Side-chain swaps in a minibinder against a bacterial nucleotidyl transferase

The starting design is a helical minibinder of 76 residues with no reliably predicted way of sitting on its target, a bacterial polymerase nucleotidyl transferase domain-containing protein.

Target sequence: MDQKKLVDLKDIVNRFVVELGKKGIQPERILLYGSHASGIADEWSDIDLVVISKDFEKIPSLERLTLLSRAAWPVQASIEALGYTPQEITERGKDSIIWEEIQKNYKVLYKAA

Starting binder: HYFSKEERERMKEVARKALEEVMEEYRNKGISPQVVKIKIKMRLKREFRYSLSRKTVRSLAKSVFEQFIDEVKKEQ

Backbone model:
């Protein structure tokens, strides 16, 4: 992935972080995966993100998808986001298929302090 | 809409099978809806990698996931 595309994606993600904050989600990290991370994205490809935050702890998985979709709307980019707590990332047993997909080619686009 | 009859029937069959598989795993193995979403996408990408555009695969994956949501709501 070239530097101009990476800068554009980081700008998109930084704007997404602002919108997530308005909905009570403070990300610890945001990972890019899928076609953008592997360099095969086209103009129709989604920006596939994993948002890692402790604030998901009390939010059921399906409601996380609704929240993330609504936070993505003002960003005006084709964001497809998943949300996990840091503990869920560490425990990975139930979500091993997601980890296999992410580990192929991922990039950290956002990291808190 | 530019799909032949054969393409539409194959898309329907693969979509039906994908939905059946994720519903089984959701009910019986306890996978989360977030895992369901990615599994649908991955299965459809694998099946149609050489025959459908990525835009079409994305649209089909969204449709199958919406059907999953509808099925889950019926059980509540």
């Amino acid at each position: 992935m070239d530097q101009k595309k990476l800068v554009d994606l980081k700008d998109i993600v930084n704007r997404f972080v602002v919108e997530l904050g308005k909905k009570g989600i403070q990300p610890e990290r945001i990972l890019l995966y899928g076609s953008h991370a592997s360099g095969i994205a086209d103009e129709w490809s989604d920006i596939d993100l994993v948002v890692i935050s402790k604030d998901f702890e009390k939010i059921p998985s399906l409601e996380r998808l609704t929240l993330l979709s609504r936070a993505a709307w003002p960003v005006q980019a084709s964001i497809e986001a998943l949300g996990y707590t840091p503990q869920e990332i560490t425990e990975r047993g139930k979500d091993s298929i997601i980890w296999e997909e992410i580990q192929k080619n991922y990039k950290v686009l956002y990291k808190a302090a | 809409h530019y799909f032949s009859k054969e393409e539409r029937e194959r898309m329907k069959e693969v979509a039906r099978k994908a939905l059946e598989e994720v519903m089984e795993e959701y009910r019986n193995k306890g996978i989360s809806p977030q895992v369901v979403k990615i599994k649908i996408k991955m299965r459809l990408k694998r099946e149609f990698r050489y025959s459908l555009s990525r835009k079409t695969v994305r649209s089909l994956a969204k449709s199958v996931f919406e059907q999953f949501i509808d099925e889950v709501k019926k059980e509540q």

All structures and binding effects here are computed, not measured. Each trial makes swaps in the binder and is compared with the parent, the best design so far.

1. Problem: I38V/D70E shortens a hydrophobic side chain in helix 2 and lengthens an acidic one in helix 3. Without a settled pose, neither has known contacts. Is predicted binding worse or better? Solution: Better, and this becomes the parent. A pose emerges, with Val38 against target Leu82 and Ile98 and Glu70 making no steady contact. Valine may fit that hydrophobic patch more easily, though neither swap is tested alone.

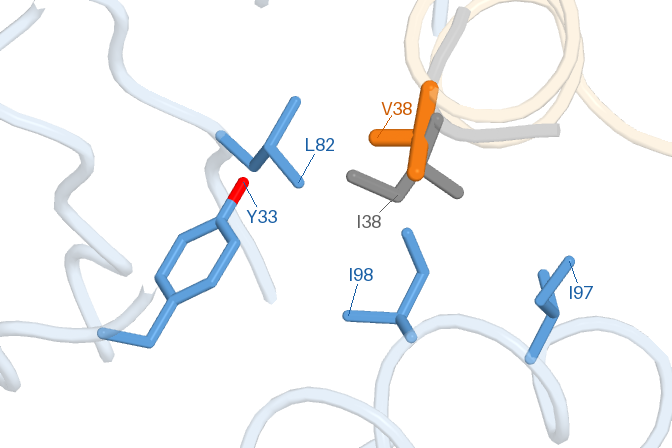
I38V near target Tyr33, Leu82, Ile97 and Ile98, with the old side chain gray, the new one orange and target residues blue. Here and below, any dashes link polar atoms that lie close in one sampled model; only those that persist from model to model count as bonds in the text.

2. Problem: E25L/K55E replaces Glu25, off the interface in helix 1, and Lys55, which rests on target Trp44 from helix 3. What does this do to predicted affinity? Solution: Nothing meaningful; the parent stays. Neither new residue holds a contact, but binder Lys45 and Arg49 move onto Trp44, perhaps compensating.

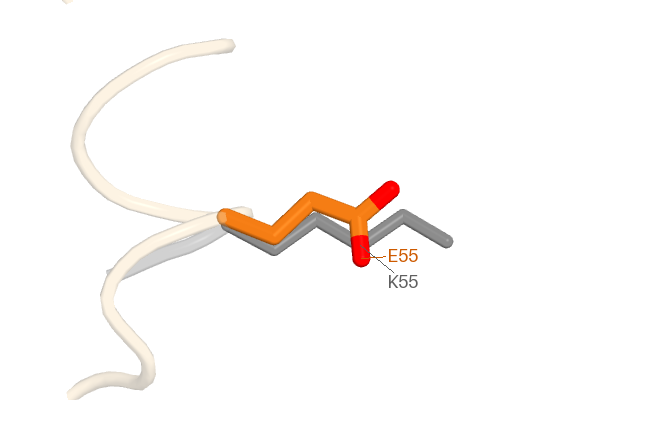
K55E, with the old binder laid onto the new pose and no target residue close enough to draw.

3. Problem: S32H/R54N replaces loop residue Ser32, which grazes target Ser61 and Asp95, and helix 3's Arg54, which hydrogen-bonds to the backbone of target Ile40. Does this strengthen, weaken or preserve modelled binding? Solution: It weakens it greatly, and no reliable pose remains. Histidine may crowd the loop, or asparagine may be too short to reach the target.

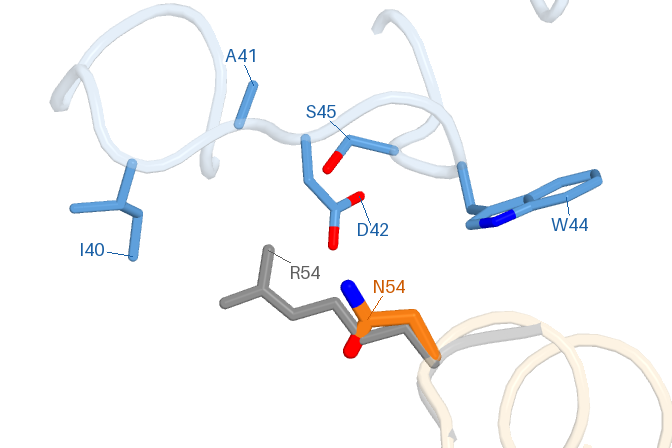
R54N, with the variant laid onto the parent's pose, near target Ile40, Asp42 and Trp44.

4. Problem: Lys37 in helix 2 brushes target Leu65 and Glu80, while Lys55 lies on target Trp44. Rate K37R/K55R: helps, hurts or neutral? Solution: Hurts, by prediction. Arg55 keeps Trp44, and Arg37 meets Glu80 and hydrogen-bonds to the target's Ala81 backbone. However, binder Gln34 loses target Arg64 and Val38 loses target Leu82, suggesting that the added bulk unseats helix 2.

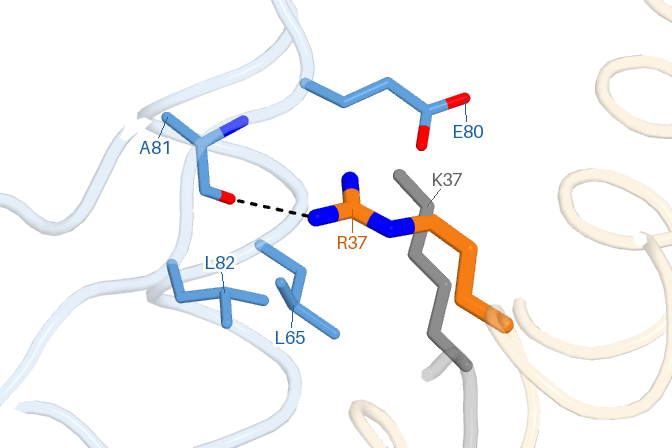
K37R beside target Leu65, Glu80, Ala81 and Leu82.

5. Problem: K37H/M42R changes the lightly engaged Lys37 and, further along helix 2, Met42, which touches target Ile97. Is predicted binding worse or better? Solution: Better, giving a new parent. His37 lies against target Leu65 and hydrogen-bonds to target Glu80, while Arg42 forms a salt bridge with target Glu101. Binder Arg49 also pairs with target Asp42, although some other contacts lapse. Both new residues plausibly suit these acidic neighbours, and the credit cannot be divided.

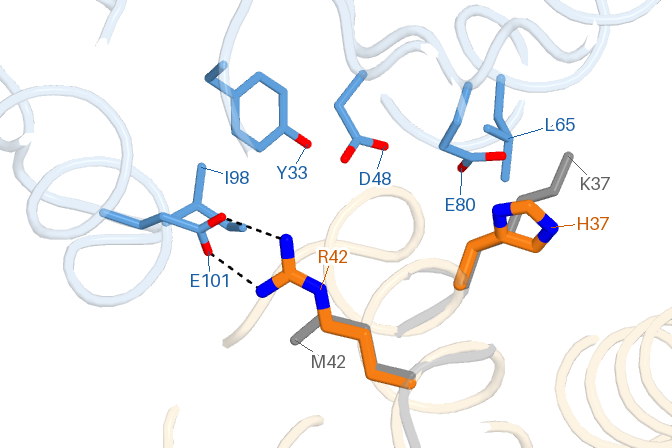
K37H/M42R, with the old binder laid onto the new pose, near target Asp48, Leu65, Glu80 and Glu101.

6. Problem: Lys45 in helix 2 and Arg54 both lie on target Trp44. Arg54 now also pairs with target Asp46 and hydrogen-bonds to target Ser78 and the Glu43 backbone. What does K45F/R54H do to predicted affinity? Solution: Lowers it sharply. Phe45 finds no steady partner, His54 touches only Trp44, and binder Arg49 and Val57 leave that ring. This acidic loop seems to prefer long, positive side chains to aromatic ones.

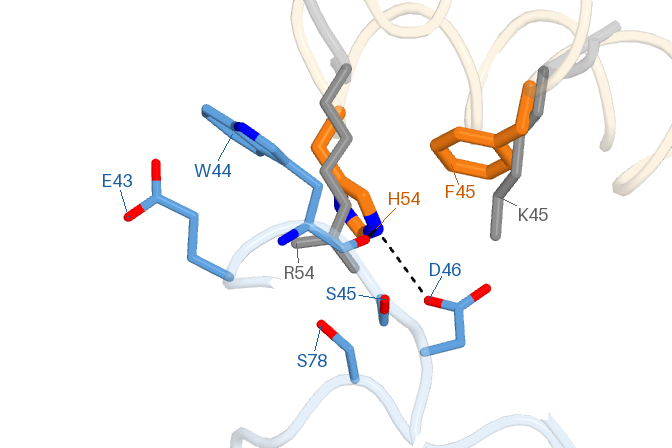
K45F/R54H beside target Glu43, Trp44, Asp46 and Ser78.

7. Problem: Leu60 in helix 3 has no steady target contact. By your estimate, does L60F strengthen, weaken or preserve binding? Solution: It strengthens predicted binding and is carried forward. Phe60 also stays off the target, so contacts do not explain the gain; the ring might improve the binder's own packing.

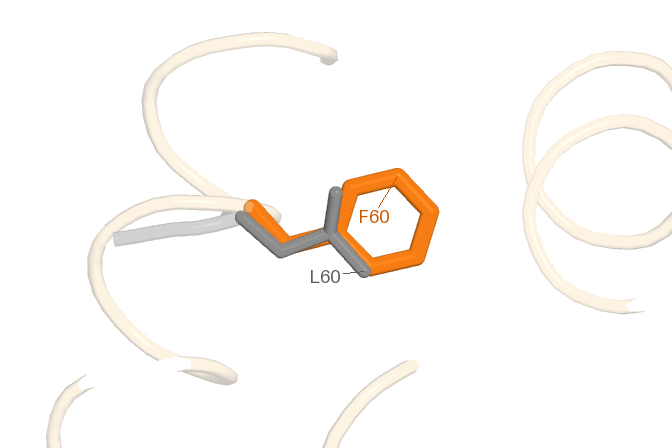
L60F, with no target residue near enough to show.

8. Problem: Val38 grazes target Tyr33, Leu82 and Ile98, Arg42 pairs with target Asp48 and Glu101, and helix 3's Val57 rests on target Trp44. Rate V38Q/R42G/V57Q: helps, hurts or neutral? Solution: Hurts badly in the model, and the pose shifts. Gln38 hydrogen-bonds to Tyr33 and touches Ile98, but Gly42 and Gln57 hold nothing. Losing the salt bridges and hydrophobic support together is a likely cause.

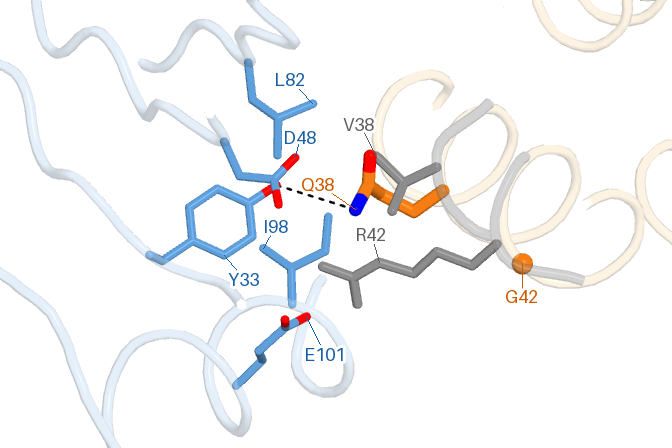
V38Q/R42G near target Tyr33, Asp48, Leu82, Ile98 and Glu101.

9. Problem: R43I/R54K replaces Arg43, off the interface in helix 2, and Arg54, which engages target Glu43, Trp44, Asp46 and Ser78. Is predicted binding worse or better? Solution: Worse. Ile43 makes no steady contact, while Lys54 keeps Trp44 and the Glu43 backbone but drops Asp46 and Ser78. This trial cannot tell those losses from an indirect effect of isoleucine.

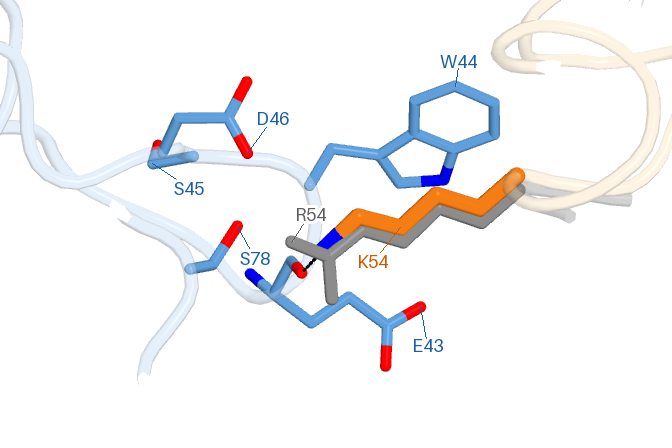
R54K beside target Glu43, Trp44, Asp46 and Ser78.

10. Problem: Loop residue Ile31 skims target Asp95, while Lys45 lies on target Trp44 and pairs with target Asp46. What does I31H/K45L do to predicted affinity? Solution: Lowers it greatly. His31 merely brushes target Lys94, Asp95 and Ile97. Leu45 keeps Trp44 but cannot form a salt bridge. As in trial 6, the charge at 45 may matter, though a second swap again clouds the cause.

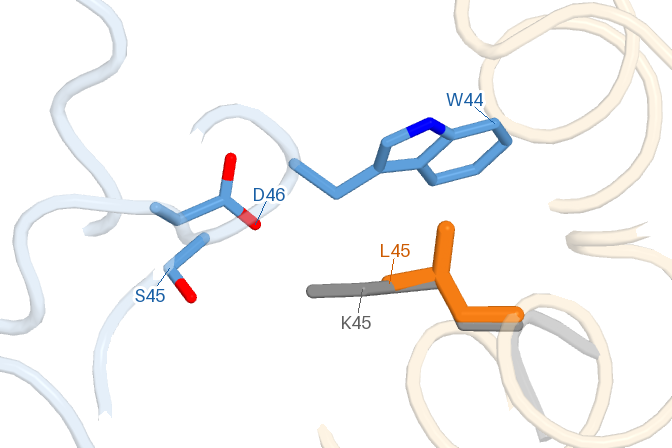
K45L beside target Trp44, Ser45 and Asp46.

11. Problem: Arg42 bridges target Asp48 and Glu101, and helix 3's Phe65 sits against target Leu62 and Leu65. Does R42K/F65R strengthen, weaken or preserve modelled binding? Solution: It weakens it markedly. Lys42 holds only Glu101, and Arg65 just skims target Leu65 and Ser69. Lysine probably spans two acids less well than arginine, and a charge is a poor match for leucines.

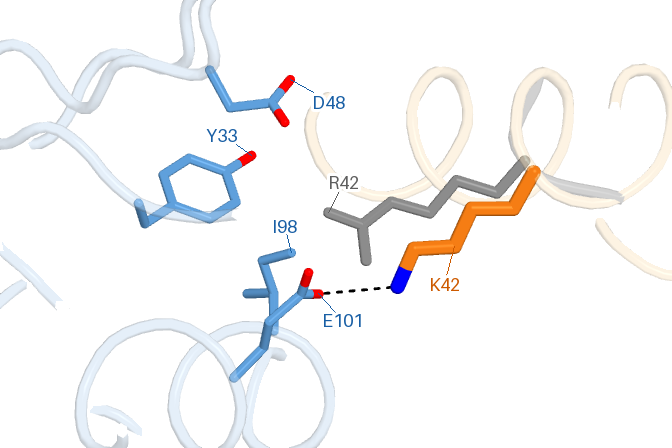
R42K near target Tyr33, Asp48, Ile98 and Glu101.

12. Problem: Glu24 in helix 1 is off the interface, and Lys41 in helix 2 pairs with target Asp46 and Glu80. Rate E24S/K41R: helps, hurts or neutral? Solution: Neutral, by prediction, so the parent stays. Ser24 has no steady partner and Arg41 repeats the lysine's contacts, leaving the interface much as it was.

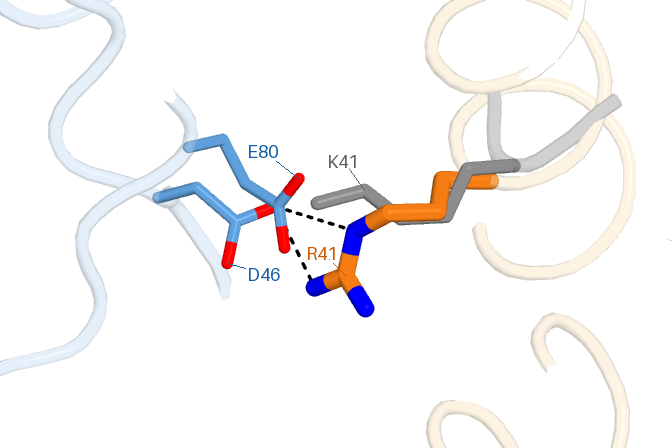
K41R beside target Asp46 and Glu80.

13. Problem: Tyr50, in the loop between helices 2 and 3, has no steady target contact. Is predicted binding worse or better with Y50D? Solution: Worse. Asp50 makes none either, so contacts give no explanation. It might disturb the loop or add negative charge too near an acidic target surface.

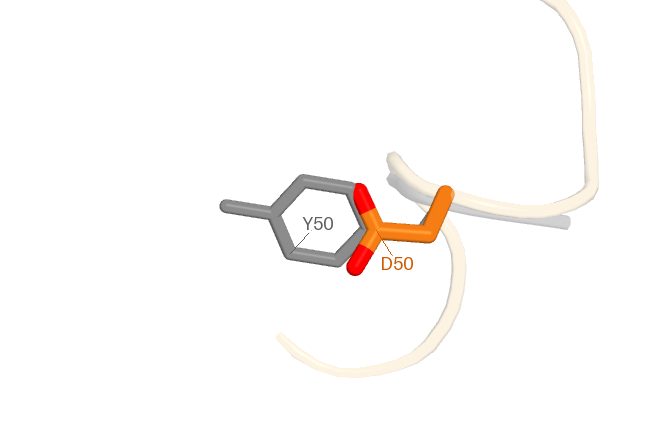
Y50D, with no target residue within drawing range.

14. Problem: Gln34 in helix 2 nestles among target Ser61, Arg64, Leu65 and Leu82, with hydrogen bonds to Ser61 and the target's Gly83 backbone. What does Q34N do to predicted affinity? Solution: Lowers it. Asn34 keeps Leu82 and Gly83 and adds target Tyr84, but loses the other three partners. Binder Phe65 also leaves target Leu62. One carbon shorter, asparagine apparently cannot span this site.

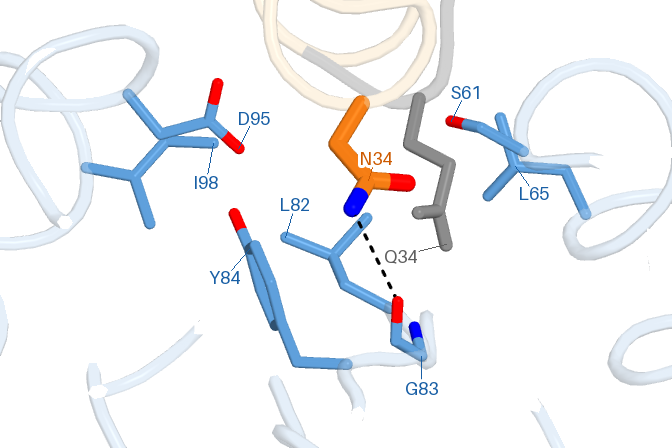
Q34N among target Ser61, Leu65, Leu82, Gly83 and Tyr84.

15. Problem: Y2N/E25L/K41G replaces Tyr2 near the N-terminus and Glu25, both off the interface, and Lys41, which pairs with target Asp46 and Glu80. Does this strengthen, weaken or preserve modelled binding? Solution: It strengthens it, making a new parent. Asn2 and Gly41 have no steady contacts, Leu25 grazes target Ile97, and binder His37 regains its hydrogen bond to Glu80. Removing lysine may make room for histidine. No swap is isolated, but the salt bridges from 41 appear dispensable.

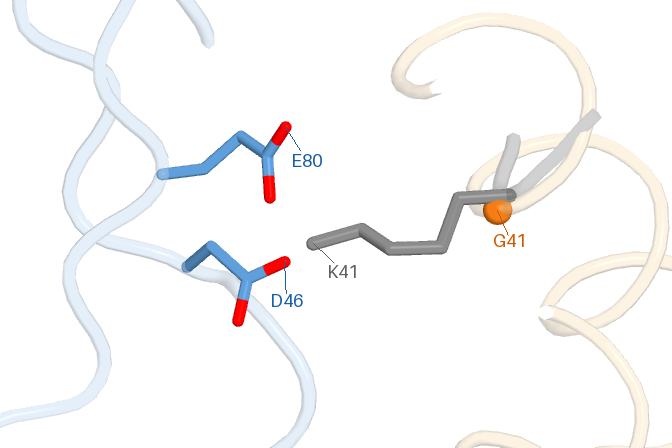
K41G near target Asp46 and Glu80.

16. Problem: In this parent, Arg54 touches only target Trp44 and the Glu43 backbone. Rate R54K alone: helps, hurts or neutral? Solution: Neutral in the model, and not adopted. Lys54 keeps both contacts, so either long, positive residue seems adequate. The loss in trial 9 may reflect R43I, or Arg54's wider role in that parent.

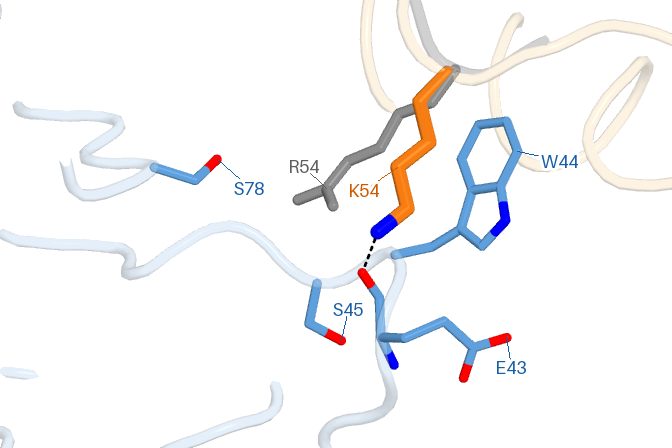
R54K near target Glu43, Trp44, Ser45 and Ser78.

17. Problem: Pro33, at the start of helix 2, and Phe65 and Ile69 in helix 3 all meet target Leu62. Pro33 also touches target Ser61, and Phe65 target Leu65. Is predicted binding worse or better with P33A/F65R/I69N? Solution: Far worse. Ala33 and Asn69 still reach Leu62, but Arg65 leaves the leucines for target Glu80, which binder His37 loses. A new salt bridge seemingly cannot replace this hydrophobic cluster.

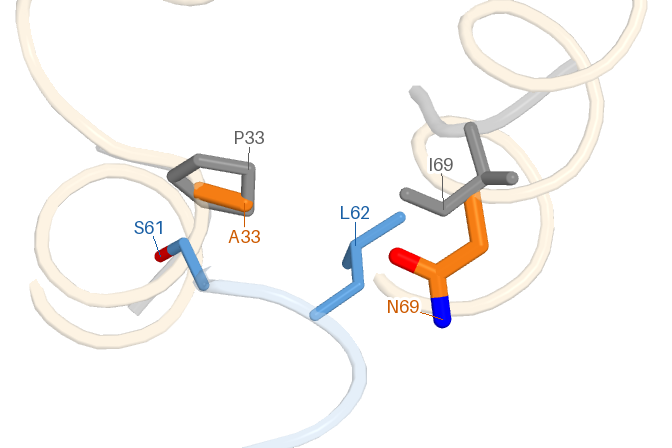
P33A/I69N beside target Ser61 and Leu62.

18. Problem: E6S/R54K changes Glu6, off the interface in helix 1, and Arg54, which meets target Glu43 and Trp44. What does this do to predicted affinity? Solution: It holds steady, and the parent stays. Ser6 has no steady contact and Lys54 keeps both partners, consistent with trial 16.

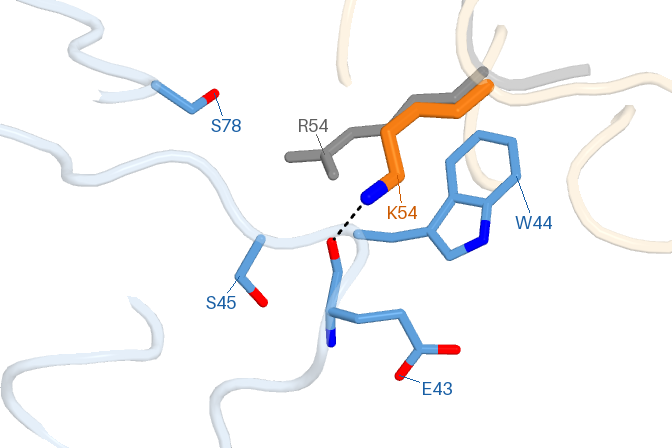
R54K with target Glu43, Trp44, Ser45 and Ser78.

19. Problem: Loop residue Arg49 lies on target Trp44 and pairs with target Asp42. Does R49M strengthen, weaken or preserve modelled binding? Solution: It weakens it severely. Met49 keeps Trp44 but loses Asp42. Binder Lys45 also loses target Asp46, and His37 loses target Glu80. This lone swap suggests that the charge at 49 anchors neighbouring contacts too.

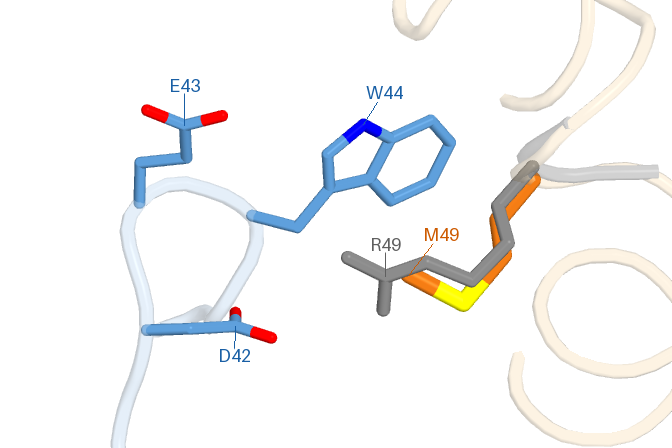
R49M beside target Asp42, Glu43 and Trp44.

The best design comes from trial 15 and carries Y2N/E25L/K37H/I38V/K41G/M42R/L60F/D70E. It is predicted to bind far better than the start, with a confidently modelled interface.

Final binder: HNFSKEERERMKEVARKALEEVMELYRNKGISPQVVHVKIGRRLKREFRYSLSRKTVRSFAKSVFEQFIEEVKKEQ

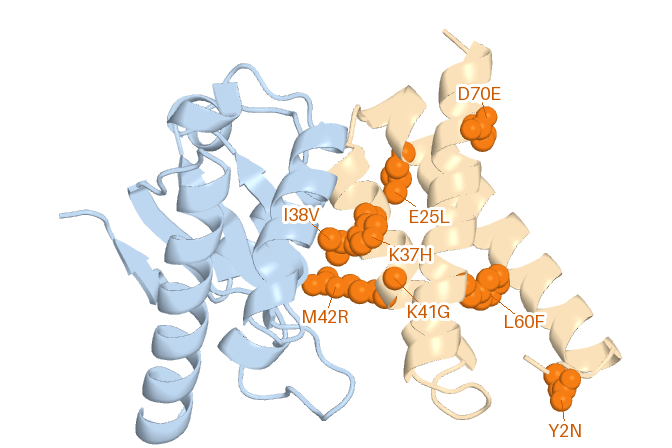
The final complex, with the target pale blue, the binder pale orange and side chains that differ from the start as orange spheres.

The predictions favor long, positive side chains facing the target's acids. Binder Arg42 pairs with target Asp48 and Glu101, Lys45 and Arg58 with target Asp46, and Arg49 with target Asp42. Binder residues 45, 49, 54 and 57 also surround target Trp44, with arginine or lysine serving at 54.

They also favor hydrophobic packing, with binder Pro33, Phe65 and Ile69 on target Leu62 and Val35 on target Ile98. Between these regions, the binder does best with glutamine at 34 reaching target Ser61 and Gly83, histidine at 37 bonding to target Glu80, and a compact valine at 38. Binder Ser32 hydrogen-bonds to target Asp95, position 41 needs no side chain, and Phe60 helps without touching the target.

The computed results argue against shortening Gln34, removing the charge at 49 or placing aspartate at 50. Less certainly, since those swaps come in combinations, they discourage uncharged residues at 42, 45 or 54 and a charge at 65.